# Editing a nanobody against TrmB

The target is the sugar-specific transcriptional regulator TrmB from Haloferacales: MVTTHADAANTPDAAAAEVDAETPMTQLPDGVSSPRAKLVYLYLATHGAVCEDALCDGLSMKRISLYSILKTLREAGHVEKLDGRYALV

The starting nanobody, numbered sequentially rather than by an antibody scheme: EVQLVESGGGVVQPGGSLRLSCAASGFSFIIPGSYWYRQAAGIERELIASIFGPDNIKYVDSVKGRFTISRDNSENTMYLQMNSLRAEDTGLYYCAAIIIPLDDPDNIGLYWGQGTLVTVSS

In silico complex, binder last:
Amino acid sequence: MVTTHADAANTPDAAAAEVDAETPMTQLPDGVSSPRAKLVYLYLATHGAVCEDALCDGLSMKRISLYSILKTLREAGHVEKLDGRYALV
Amino acid sequence: EVQLVESGGGVVQPGGSLRLSCAASGFSFIIPGSYWYRQAAGIERELIASIFGPDNIKYVDSVKGRFTISRDNSENTMYLQMNSLRAEDTGLYYCAAIIIPLDDPDNIGLYWGQGTLVTVSS
């Protein structure tokens, strides 16, 4: 992701307090379109490999909904399942 | 647009303490998860602390017991209390957050602050 590479890691002074409308954001891949799919993707990006139960609990999401989202992310090539855990490819 | 701004970095002696702040500003949003990362010179940025939802708090072993992540939802501010600081804690500290803009939920993302420098030196 290019925005984290180009972020303003060198903001040590008051000039960084000037209003700048743009805050760096991690880019999401194409094919992750719904807000809930994006949330699942971002959760895996920040928490690493996570089993289905921990995903349900961590996201407070019903298992049926989570399964549908994970299936979509796996079919799009963004998530893999290995040994009962889901992780970003 | 939502913005994250860190503050509280500085120079401190070994054994000292610092409290970092990360303020989120912008129009109506929800923050389900918040994170502190750090980056020492020549090393990849590493996640050191996370808080997701009301009670899911995690730390890497190297900071556990010394650092405490917390947040004040009334002010949309996250904190990292750093105690018993060591030279190896020196680096740029970044806050990051999953932010859901309520009037534009498609713009959910992992947003980053600009970083605040922490130097631990005798």

The site includes helical target residues P35, K38, L39, L42, Y43, T46, H47 and D57 to L59, plus a loop containing P24, M25 and T26. The binder's CDR1 and CDR2 face the helices, while CDR3 and framework residue W112 extend the interface to the loop.

All structures and outcomes here are computed, and none is confirmed by experiment. Each candidate is made from the incumbent, the best design so far, and its edits carry forward only if it ranks higher.

## F52M/N56K/D103E

Problem: How does F52M/N56K/D103E compare with the start?

Solution: It ranks lower. Methionine keeps F52's packing against target Y43 and H47 but loses G58 and L59, a plausible cost. Binder position 56 trades its hydrogen bond to target Y43 for one to the D57 backbone. Neither residue at binder position 103 makes lasting contact.

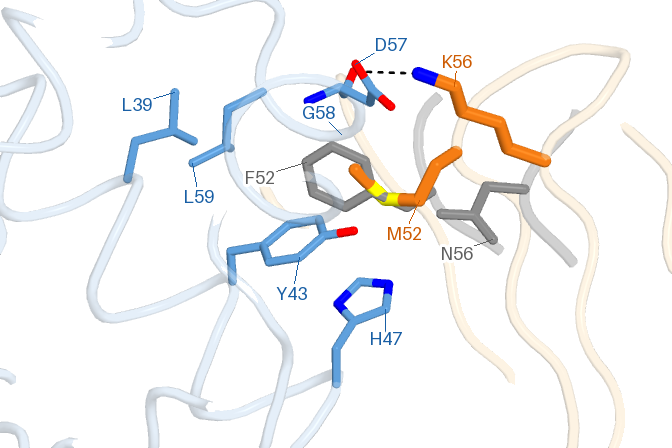
F52M and N56K near target Y43, H47 and D57, with old side chains gray, new ones orange and target residues blue. Each close-up shows one of several predicted models, with close polar atoms joined by dashes; the text goes by what most predictions agree on, which may be fewer bonds.

## P32Y/F52M/N56K

Problem: What happens when P32Y in CDR1 joins F52M/N56K?

Solution: The calculation strongly disfavors this candidate. Originally, binder P32 grazes target L39, while F52 and N56 both engage target Y43. The edited binder cannot be placed reliably, so contacts offer no explanation.

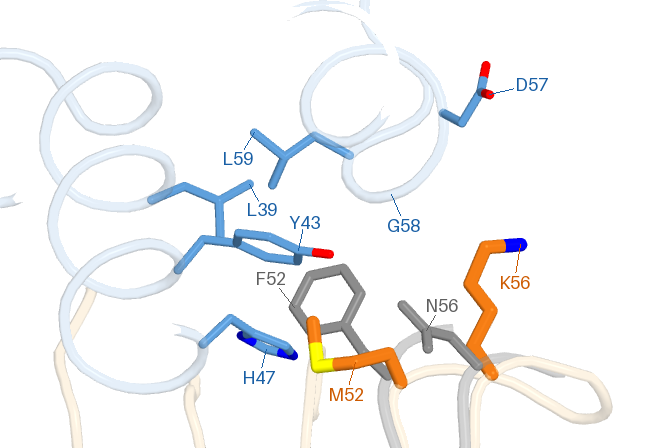
F52M and N56K overlaid on the incumbent's pose, near target Y43, H47 and D57.

## P32Y/N56K/D106K

Problem: Does P32Y/N56K/D106K raise or lower computed binding?

Solution: Computed binding goes down. Binder Y32 packs against target L39, K56 moves to target D57, and K106 retains the backbone hydrogen bond to target K38. The pose shifts, however. Despite gains elsewhere, binder I108 leaves target P35 and W112 leaves target M25, which may contribute.

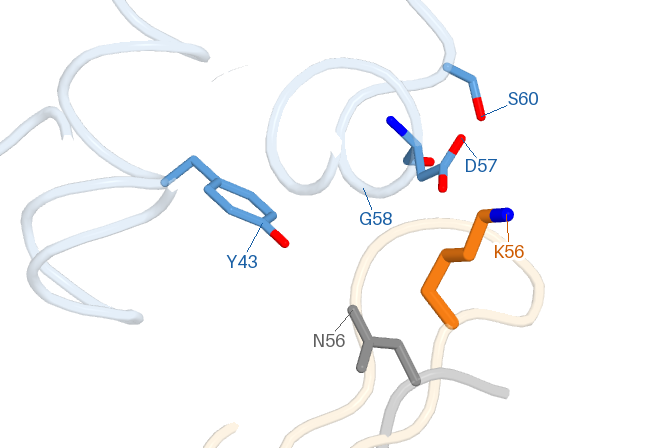
N56K beside target Y43 and D57.

## P32Y/Y35I/F52M

Problem: How does redistributing aromatic rings through P32Y/Y35I/F52M fare?

Solution: It ranks higher and becomes the incumbent. Binder Y32 spans target L39 and L59, covering a leucine that M52 gives up. I35 keeps the packing against target T46 but loses tyrosine's hydrogen bond there and its H47 contact.

In the shifted pose, binder Y37 hydrogen-bonds to the target T46 backbone, and binder L47 and S50 engage target H47, although packing against target K38 and M25 diminishes. The smaller I35 may permit this resettling, but no edit is tested alone.

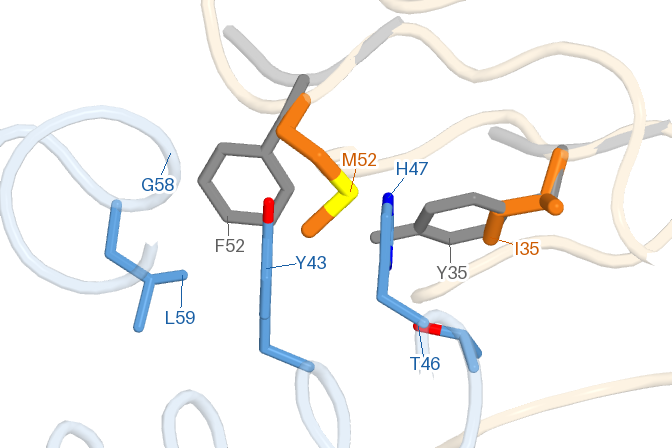
F52M and Y35I near target Y43, T46 and H47, with the old binder overlaid on the new pose.

## Y32L/M52F/D106S

Problem: What does Y32L/M52F/D106S do to the new incumbent?

Solution: Computed binding drops sharply. Binder L32 only brushes target L39 and misses L59, suggesting that leucine lacks tyrosine's reach. F52 and S106 preserve their predecessors' contacts, but the pose moves and binder L110 leaves target L42.

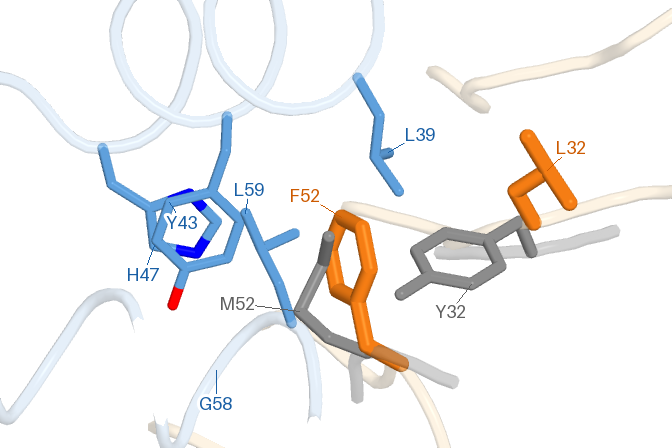
M52F and Y32L near target L39, Y43, H47 and L59.

## Y32L/N56K

Problem: Where does Y32L/N56K rank?

Solution: It ranks far lower. Binder K56 adds a salt bridge to target D57, whose backbone N56 already bonded. Yet L32 again loses tyrosine's hold on the target leucines, and binder L110 leaves target L42. The lost packing apparently outweighs the charge pair.

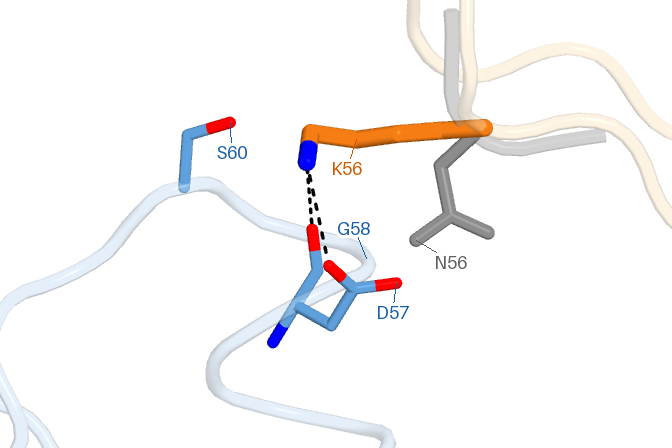
N56K near target D57 and G58, with the old binder overlaid on the new pose.

## Y32L/M52F

Problem: How does Y32L/M52F fare with binder D106 left intact?

Solution: It is expected to be a much weaker binder, so the earlier drop does not require D106S. Binder L32 meets target L39 but not L59, while F52 adds target G58. As the pose shifts, binder N56 loses its bond to target D57, and L110 again leaves target L42.

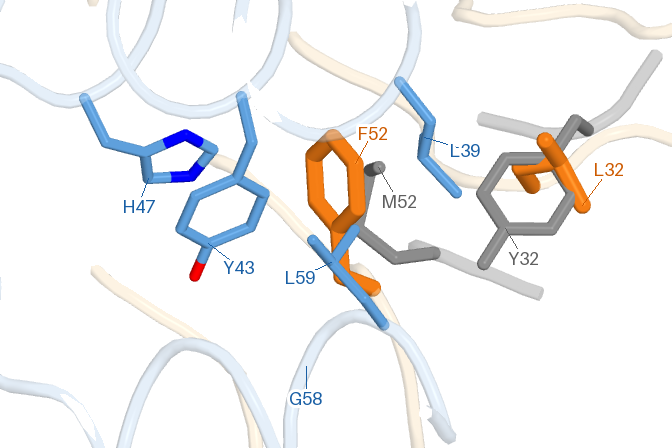
M52F and Y32L with target L39, Y43, G58 and L59.

## M52S/K58V

Problem: What follows from shortening CDR2 side chains with M52S/K58V?

Solution: The pair is heavily disfavored by the calculation. Serine hydrogen-bonds to the target G58 backbone but abandons methionine's packing against target Y43 and H47. Binder position 58 makes only glancing contact before and after. New contacts in the shifted pose seem unable to replace nonpolar cover over those rings.

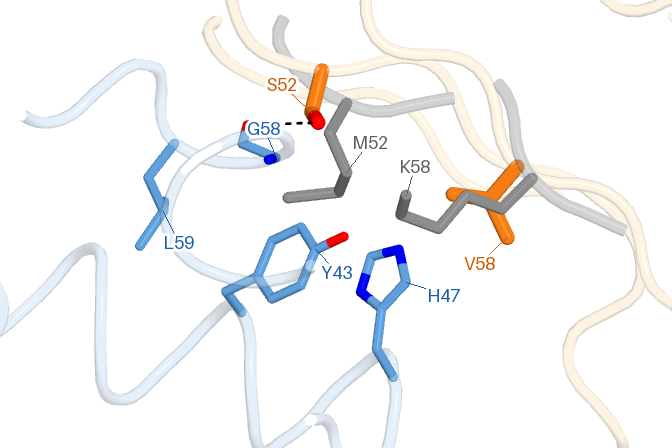
M52S and K58V near target Y43, H47 and G58.

## P54E/N56K

Problem: Is adding charges to CDR2 with P54E/N56K favored?

Solution: Yes, computed binding goes up, and this becomes the incumbent. Binder K56 replaces asparagine's hydrogen bond to the target D57 backbone with packing and a salt bridge to that acidic residue, keeping contact with target G58. The charge pair is a plausible cause, although E54, which like proline makes no stable contact, could act indirectly.

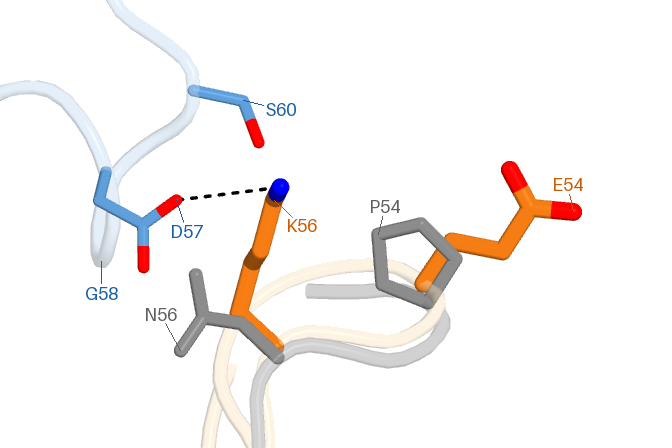
N56K and P54E with target D57, G58 and S60.

## I35E/M52Y/G109W

Problem: How does I35E/M52Y/G109W, which alters every CDR, compare?

Solution: It ranks far lower, with no dependable pose. Glutamate puts charge where binder I35 meets target T46, tyrosine adds bulk near target Y43 and H47, and tryptophan replaces a glycine close to target M25 and L42. Any of these could be responsible.

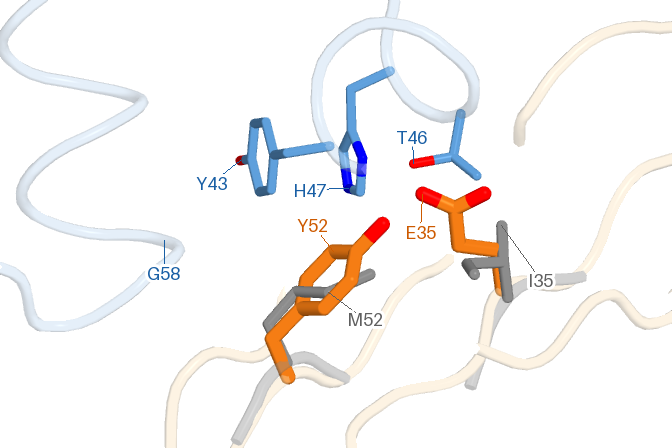
M52Y and I35E overlaid on the incumbent's pose, near target Y43, T46 and H47.

## D106E/G109W/L110T

Problem: What is the effect of D106E/G109W/L110T in CDR3?

Solution: Computed binding falls steeply, and the binder's placement is uncertain. In the incumbent, D106 contacts target P35 and K38, and L110 lies against target T26, L42 and T46. Threonine may underfill that space or tryptophan may crowd it, but there are no reliable contacts to check.

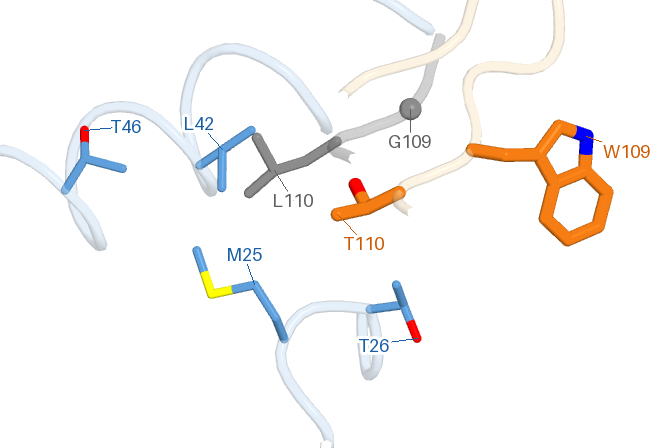
L110T and G109W near target M25, T26, L42 and T46.

## Y32L/M52L/G109P

Problem: How does the calculation treat Y32L/M52L/G109P?

Solution: It strongly disfavors the candidate and finds no trustworthy pose. The edits remove the ring spanning target L39 and L59, put a branched side chain beside target Y43 and H47, and restrict the CDR3 backbone. Their effects cannot be separated.

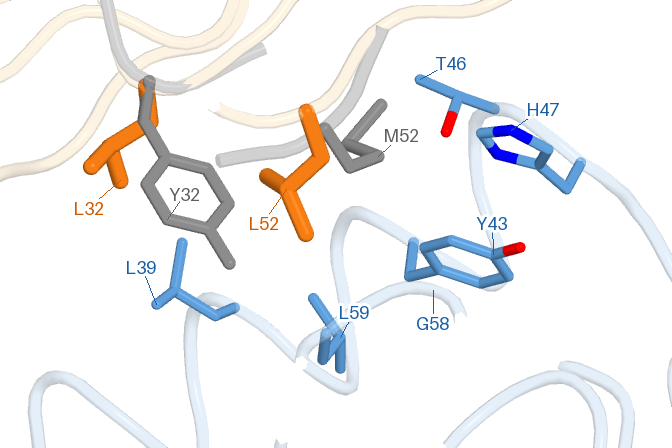
M52L and Y32L overlaid on the incumbent's pose, near target L39, Y43, H47 and L59.

## S50N/G109D/L110F

Problem: Is S50N/G109D/L110F expected to bind more strongly or more weakly?

Solution: A much weaker binder is expected, and its position is unresolved. The edits alter binder S50, which hydrogen-bonds to target H47, and the G109–L110 segment near target L42. Every candidate replacing G109 lacks a reliable pose, so glycine's size or flexibility may matter, though other edits always accompany it.

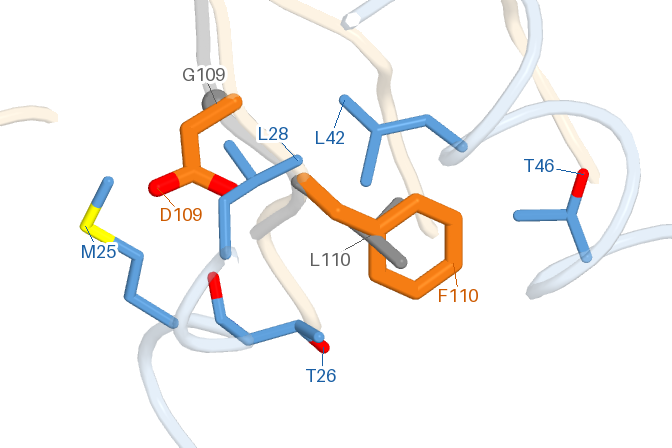
L110F and G109D overlaid on the incumbent's pose, near target M25, T26 and L42.

## Y32P/M52F/K56N

Problem: What happens when Y32P/M52F/K56N restores starting residues?

Solution: The candidate ranks far below the incumbent. Binder P32 touches target L39 and F52 takes over target L59, but N56 exchanges the salt bridge for a bond to the target D57 backbone. Binder L110 also slips off target L42. Retaining I35 and E54 is evidently insufficient.

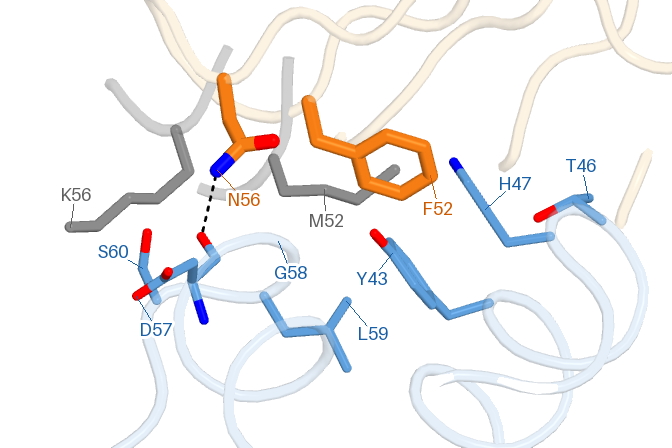
M52F and K56N near target Y43, H47, D57 and L59.

## Y32L/I35Y/M52F

Problem: Which way does Y32L/I35Y/M52F move computed binding?

Solution: It goes far down. Binder L32 loses target L59, while F52 spreads across the helices and Y35 regains its original contacts. In the shifted pose, however, framework Y37 and L47 lose target T46 and H47. Bulky Y35 may hold the framework away.

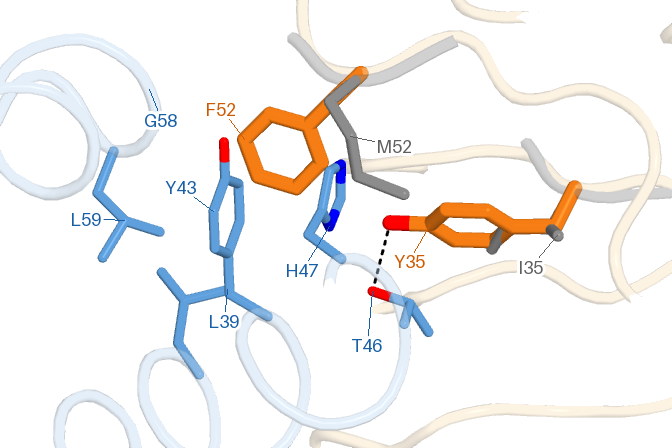
M52F and I35Y near target Y43, T46 and H47, with the old binder overlaid on the new pose.

## I99L/P101F/D106K

Problem: Where does the CDR3 combination I99L/P101F/D106K rank?

Solution: It ranks higher and becomes the incumbent. Binder positions 99 and 101 make no persistent contact before or after. K106, like aspartate, rests against target P35 and uses its backbone to hydrogen-bond to target K38. These unchanged contacts do not explain the gain.

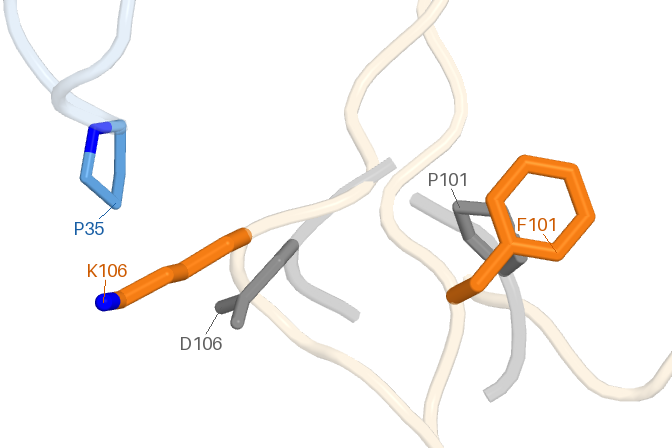
D106K and P101F with target P35.

## What this target wants

The best design carries P32Y/Y35I/F52M/P54E/N56K/I99L/P101F/D106K and ranks far above the start, with a confidently predicted interface: EVQLVESGGGVVQPGGSLRLSCAASGFSFIIYGSIWYRQAAGIERELIASIMGEDKIKYVDSVKGRFTISRDNSENTMYLQMNSLRAEDTGLYYCAAILIFLDDPKNIGLYWGQGTLVTVSS

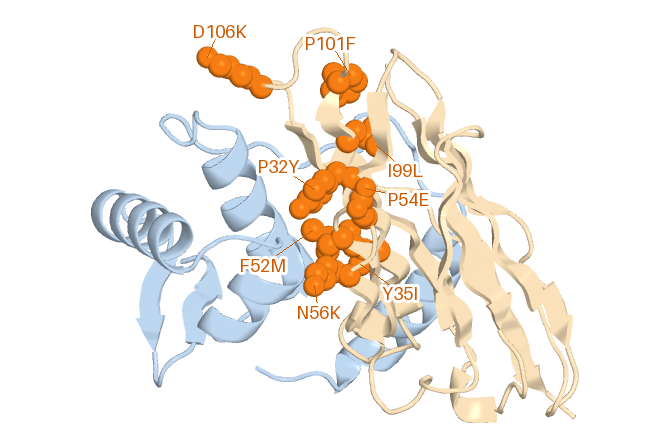
The final complex, with the target pale blue, the binder pale orange and side chains that differ from the start as orange spheres.

The predictions favor a combination: binder tyrosine at 32 spanning target L39 and L59, compact nonpolar isoleucine at 35 against target T46, and flexible methionine at 52 over target Y43 and H47. In that setting, binder Y37, L47 and S50 join the interface, and lysine at 56 is favored opposite target D57. Context matters, since Y32, M52 and K56 all appear in disfavored candidates that retain Y35.

The favored designs also keep nonpolar binder I98, I108 and L110 along the target helix around L39 and L42, with backbone hydrogen bonds from binder L110 and W112 to target T26 and P24. Binder position 106 bonds through its backbone and keeps that bond with varied side chains.

Within the binder, the predictions argue against leucine or proline at 32, tyrosine or glutamate at 35, serine at 52, and replacing G109 or L110. Each of these cautions is inferred from edits made in combination.